# Side-chain swaps in a minibinder against an antirestriction protein

Target, antirestriction protein: MERSKDQPMSLSAFVLTARPLETIGQWQAAIDALGFKLTLEGEPHERIDALFGHLPAIWEGREAGFECMPGDEVAIEEFIEDSEELGSGGPWTQILEFSYVGTANIAGVAIAGAVYAHVTGGFFWEGEAGERVDAAEAVAYARRIEADIRTALASESA

Starting binder: RRSRFRSREFRRVFGDREFPYSEATRRELESIVEKILEELKEKNPEAYKRFMRFLEENGTSPETLSQLIVLYLHLKRRQ

The two are predicted to dock like this:
């Protein structure tokens, strides 16, 4: 397989679900209820299906924001065609596409995406590793990623 | 591994741009990747060789360094 030396792309991750949340406030409430220290800096009444572009976020005092773009049936069909194994459990009505760069941002996307998958009964897809994280495993996944990123950031020049 | 998927609309809007980043962001990513590579060289030489190959083929942009960190975290998850 050839990996092009063309312009590098940001990291990608996804959530697929059949029962989407409506607003940023509902997303934040789910994050808070599970004890994560991630704050989405969108307006609480802002609709998730209207997100387009950068969503600022703070995780443990660090910039952890990401690009987020909701998709409908067309985007879902494109995703399933590319990743056939990931169509199971549907039919799906929403896909969220995430794009991000940075250490704390990895934690931000993992928490935001996995929590969304957890509370909506969907799944989180980590695009770089090619891994599906179902709703039942999503909280444990997010806690592990969070702990590992915290450790990486705490490491010092030694 | 599978190709990274992005929807057609996402690629239309975002596919040709680089994300802006600070020098502090780059230095942080480099420092973390350096420590990951030191660990792998000692504890998992096979993974070390794969990660070095990944960097040789893709360069050391902030995007690539972030990708390596994610790959490392998922490698650890499976152990």

All structures and binding changes came from computational predictions of each variant's interface, and none was measured.

## Candidate 1: Tyr56 and Pro63

With the starting binder as parent, tyrosine in place of Glu56 and proline in place of Glu63 sharply lowered predicted affinity. Glu56 in helix 3 had no steady contact, while Glu63 in helix 4 had rested on target Met9 and Val101. Proline may have disrupted that helix, but no reliable pose emerged to explain the loss.

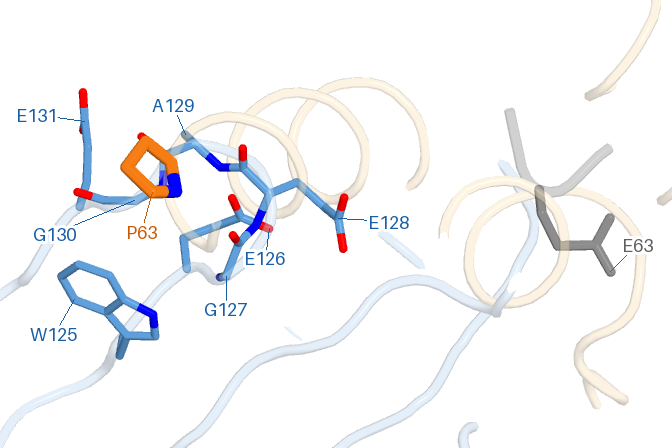
Proline in place of Glu63, overlaid on the parent's pose near target Trp125 to Glu131, with the old side chain gray, the new orange and target residues blue. These views use one predicted model apiece and draw its polar contacts as dashes; only those that persist from model to model count as bonds in the text.

## Candidate 2: Gln9 and Glu20

With glutamine in place of Glu9 and glutamate in place of Pro20, the binder was expected to outbind the parent. Gln9 in helix 1 stayed against target Met69 and added a hydrogen bond to the backbone of target Asp72. Removing a negative charge beside that aspartate plausibly helped, though loop position 20, without steady contact before or after, could have acted indirectly. Both swaps were carried forward.

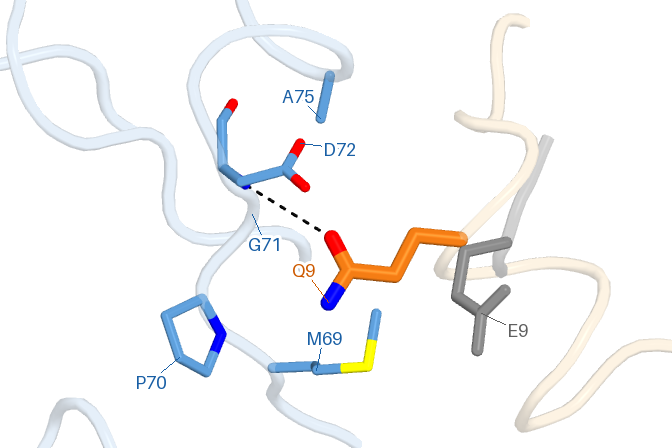
Glutamine in place of Glu9, with target Met69 and Asp72.

## Candidate 3: Ile28 and Val32

Following the introduction of isoleucine in place of Glu28 and valine in place of Ile32, modelled binding was far worse than the parent's. Position 28 in helix 2 lost its salt bridge to target Arg62 and hydrogen bond to target Thr103, neither of which an isoleucine side chain can make. The shorter Val32 kept target Ala152 but no longer reached Thr103 or Glu156. The parent stayed.

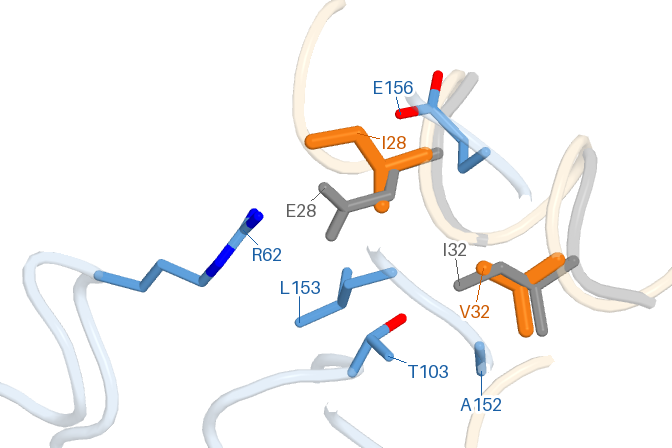
Isoleucine in place of Glu28 and valine in place of Ile32, with target Arg62, Thr103 and Ala152.

## Candidate 4: Asn5 and Leu70

Evaluated asparagine in place of Phe5 and leucine in place of Val70. This candidate was predicted to bind far more weakly than the parent and was dropped. In the N-terminal loop, Phe5 had covered target Phe14, Glu78, Phe79 and Asp82, whereas small, polar Asn5 found no steady partner. Leu70 in helix 4 lost target Leu11, and the pose shifted. Either swap could have been responsible.

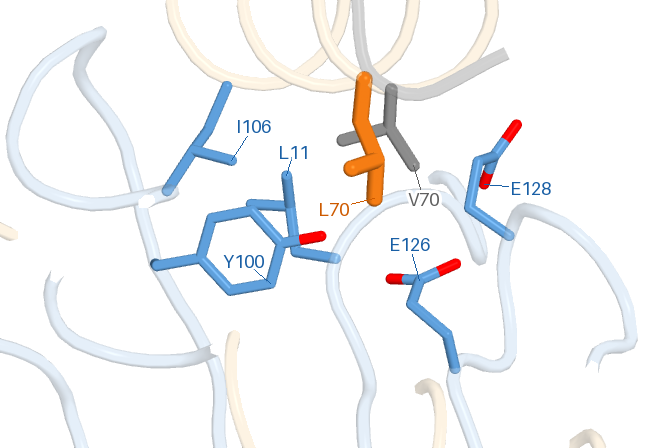
Leucine in place of Val70, with target Leu11, Ile106 and Glu126.

## Candidate 5: Trp5 and Leu35

Computed binding with tryptophan in place of Phe5 and leucine in place of Lys35 was on par with the parent's. Trp5 kept target Phe14, Glu78 and Phe79 and traded Asp82 for Ile95, suggesting that this patch accepted another aromatic ring. Leu35 in helix 2 settled on target Ser155, which lysine had only grazed. Neither swap was kept.

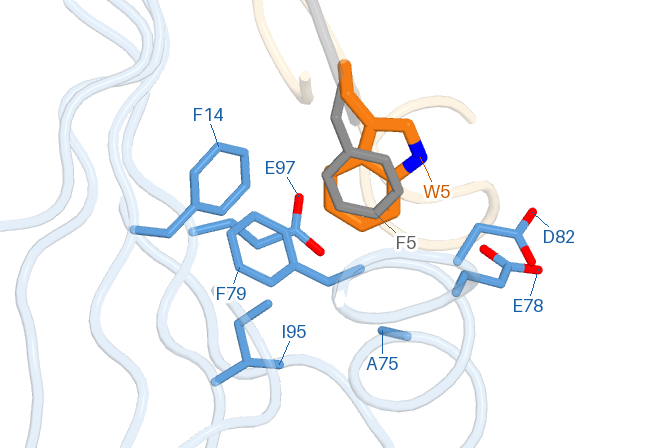
Tryptophan in place of Phe5, with target Phe14, Phe79 and Ile95.

## Candidate 6: Tyr10 and Lys29

Against the parent, tyrosine in place of Phe10 and lysine in place of Leu29 greatly lowered predicted affinity. Phe10 in helix 1 had lain on target Met69, Glu97 and Ser99, and Leu29 in helix 2 on target Gly102 and Thr103. Burying a hydroxyl or a charge may have been costly, but the new pose was too uncertain to tell. Both were discarded.

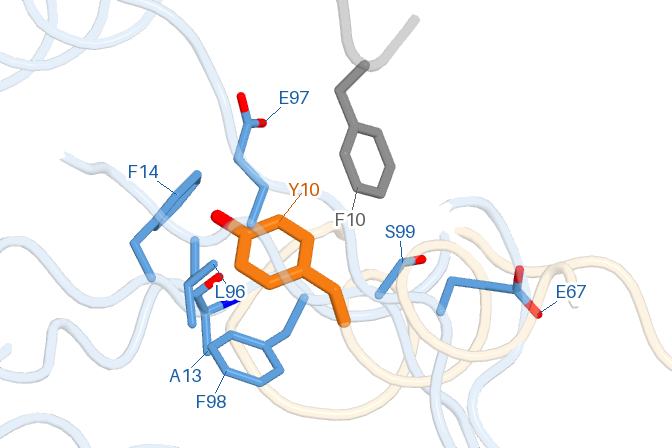
Tyrosine in place of Phe10, overlaid on the parent's pose near target Phe14, Glu97 and Ser99.

## Candidate 7: Arg35 and Gly77

With arginine in place of Lys35 and glycine in place of Arg77, the binder was expected to track the parent closely. Arg35 gained a hydrogen bond to the backbone of target Ala152. At the end of helix 4, Gly77 gave up a salt bridge to target Glu131 and packing on target Tyr141. The effects may have cancelled, or both may have been small. The parent stayed.

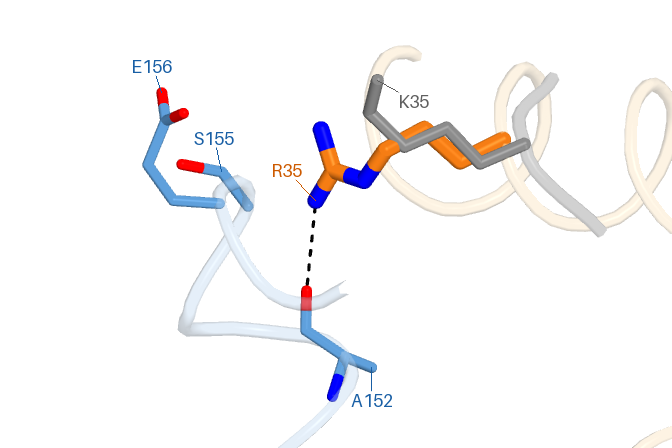
Arginine in place of Lys35, with target Ala152, Ser155 and Glu156.

## Candidate 8: Thr7 and Arg35

Following the introduction of threonine in place of Ser7 and arginine in place of Lys35, modelled binding was better than the parent's. Loop residue Thr7 kept serine's hydrogen bonds to target Glu97 and added packing there, plausibly through its extra methyl group. Binder Arg6 gained a salt bridge to that glutamate, and Arg35 again bonded to the backbone of target Ala152. Neither swap was isolated, and both were carried forward.

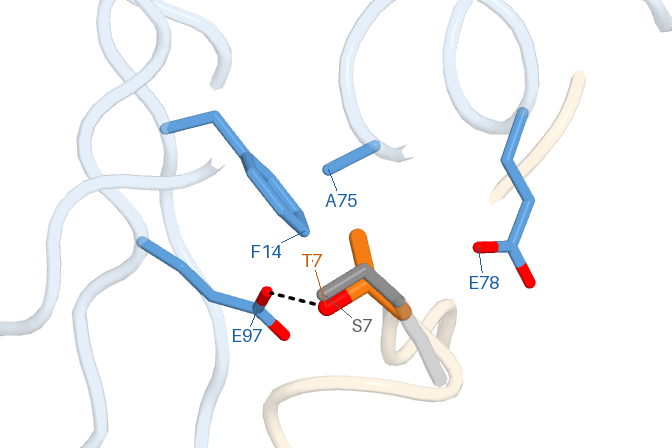
Threonine in place of Ser7, with target Ala75 and Glu97.

## Candidate 9: Leu2 and Glu6

Evaluated leucine in place of Arg2 and glutamate in place of Arg6. This candidate was predicted to bind far more weakly than the parent and was dropped. In the N-terminal loop, Arg2 had only brushed the target, but Arg6 had hydrogen-bonded to target Ser10, Leu11, Phe98 and Ser99 and paired with Glu97. Glu6 touched only target Met9. Losing that network, with possible repulsion from target Glu97, seemed the likelier cause.

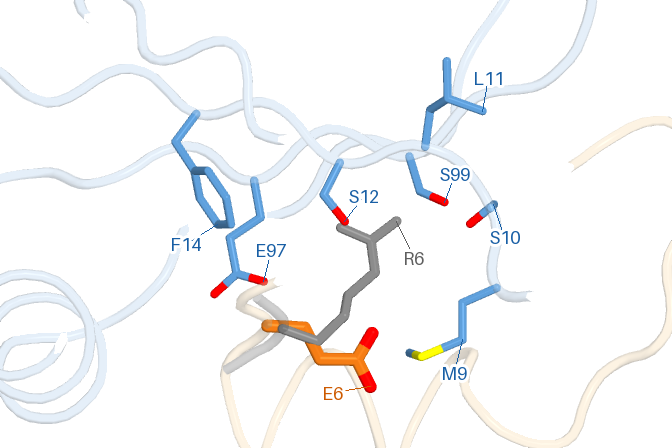
Glutamate in place of Arg6, with target Met9, Ser10, Glu97 and Ser99.

## Candidate 10: Met2 and Gln35

Computed binding with methionine in place of Arg2 and glutamine in place of Arg35 was about equal to the parent's. Met2 had no lasting contact, and Gln35 exchanged the bond to target Ala152 for packing on target Ser155. That bond therefore looked dispensable. The parent stayed.

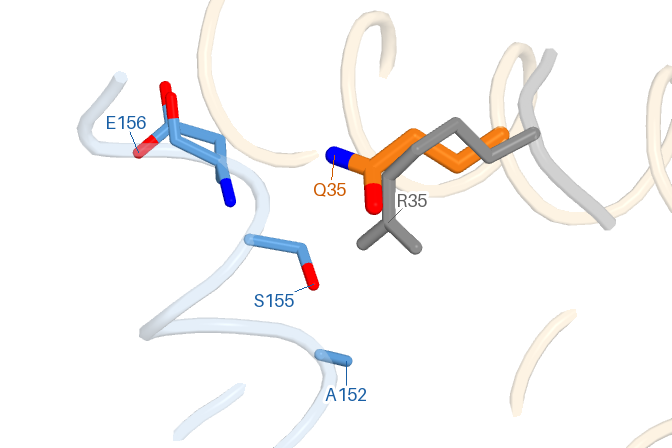
Glutamine in place of Arg35, with target Ala152 and Ser155.

## Candidate 11: Trp4 and Trp58

Relative to the parent, tryptophan in place of both Arg4 and Asn58 kept predicted affinity near baseline. Loop position 4 traded a backbone hydrogen bond with target Gly127 for a bond to target Glu128 and packing on target Lys5 and Met9. Position 58 in helix 3, previously free, merely skimmed the target's N-terminus. Added bulk apparently offered little here, and neither swap was kept.

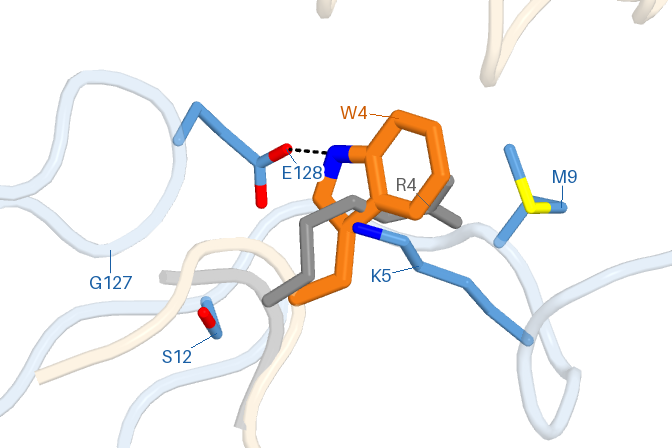
Tryptophan in place of Arg4, with target Lys5, Met9 and Glu128.

## Candidate 12: Tyr1 and Arg14

With tyrosine in place of Arg1 and arginine in place of the binder's Phe14, the candidate was expected to underperform the parent. Terminal Tyr1 lost target Trp125. In helix 1, the phenylalanine had covered target Gly53, Glu67 and Met69, but Arg14 held none of them, and the pose moved. A flexible, charged side chain probably substituted poorly for the ring. Both were discarded.

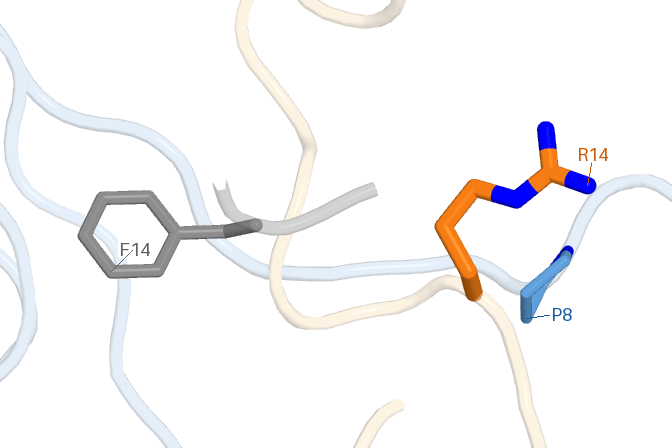
Arginine in place of binder Phe14, with the parent overlaid on the new pose near target Pro8.

## Candidate 13: Phe8 and Ser28

Following the introduction of phenylalanine in place of Arg8 and serine in place of Glu28, modelled binding was far worse than the parent's. Phe8 in helix 1 lost the salt bridge to target Glu78. Ser28 bonded to target Glu156 but abandoned target Arg62, Thr103 and Leu153. The pose shifted, perhaps because two charge pairs vanished together. The parent stayed.

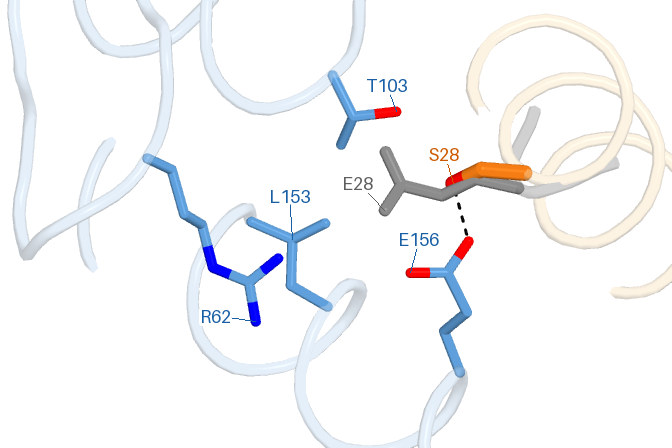
Serine in place of Glu28, with target Arg62, Thr103 and Glu156.

## Candidate 14: Asp17 and Arg74

Evaluated aspartate in place of Arg17 and arginine in place of His74. This candidate was predicted to bind far more weakly than the parent and was dropped. Charge reversal at loop position 17 removed a salt bridge to target Glu67. In helix 4, Arg74 reached the backbone of target Ala129 but lost histidine's hydrogen bonds to target Glu131 and Tyr141. The pose changed, and either loss could have contributed.

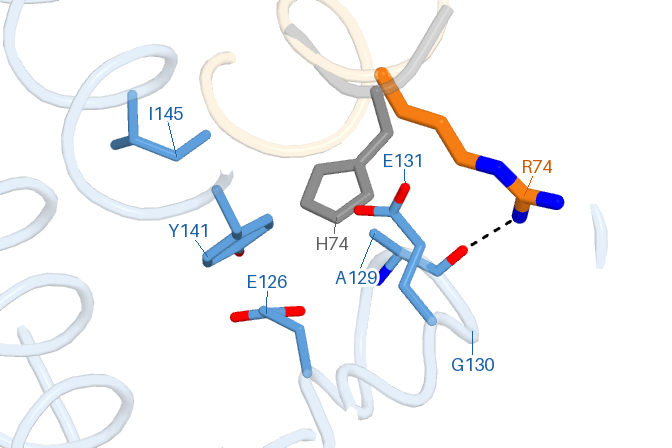
Arginine in place of His74, with target Ala129, Glu131 and Tyr141.

## Candidate 15: Lys1 and Gln31

Computed binding with lysine in place of Arg1 and glutamine in place of Ser31 was on par with the parent's. Lys1 let go of target Trp125, and Gln31 in helix 2 leaned on target Glu156 where serine had hydrogen-bonded. Both original contacts seemed peripheral. Neither swap was kept.

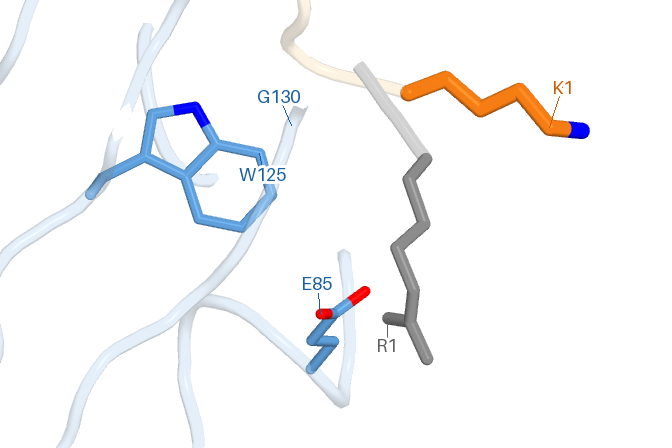
Lysine in place of Arg1, with target Glu85 and Trp125.

## Candidate 16: Leu13 and Glu58

With the parent as baseline, leucine in place of Val13 and glutamate in place of Asn58 left predicted affinity about level. Leu13 in helix 1 met target Phe52 and Met69 as valine had, suggesting room for either hydrophobic side chain. Position 58 still lacked a steady contact. The parent stayed.

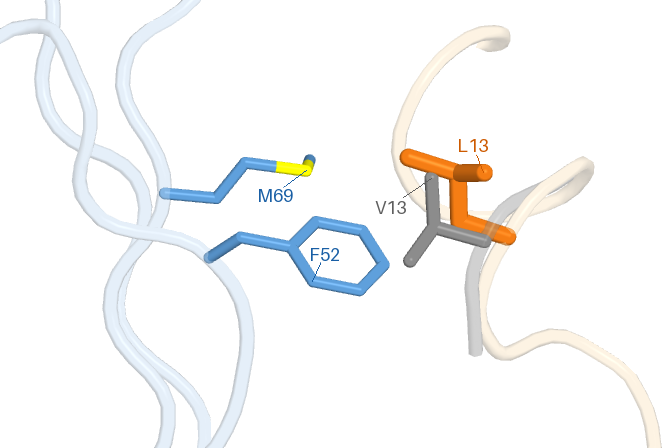
Leucine in place of Val13, with target Phe52 and Met69.

## The resulting design

Candidate 8 was the best overall, carrying Thr7, Gln9, Glu20 and Arg35, and was predicted to bind far better than the starting binder.

Final sequence: RRSRFRTRQFRRVFGDREFEYSEATRRELESIVERILEELKEKNPEAYKRFMRFLEENGTSPETLSQLIVLYLHLKRRQ

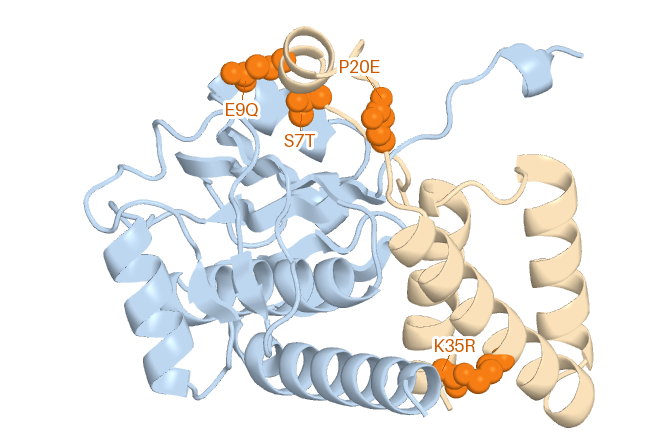
The final complex, with the target pale blue, the binder pale orange and side chains that differ from the start as orange spheres.

## What this target wants from a binder

Because swaps came in pairs, preferences at single positions remained inferences. Near the binder's N-terminus, the predictions favored an aromatic ring at position 5 against target Phe14 and Phe79, and phenylalanines at binder positions 10 and 14 around target Met69. They favored arginines at 6, 8 and 17, facing target Glu97, Glu78 and Glu67 respectively, alongside threonine at 7 and neutral glutamine at 9.

In helix 2, they favored glutamate at 28 opposite target Arg62, with binder Leu29 and Ile32 supplying hydrophobic packing. In helix 4, they favored compact Val70 against target Leu11 and Ile106, and His74 bonded to target Glu131 and Tyr141.

Binder positions 1, 2, 4, 13, 31, 35, 58 and 77 appeared more tolerant. The predictions argued against reversing or removing the central salt-bridging charges, putting polar or charged groups at the hydrophobic anchors, and placing proline at 63.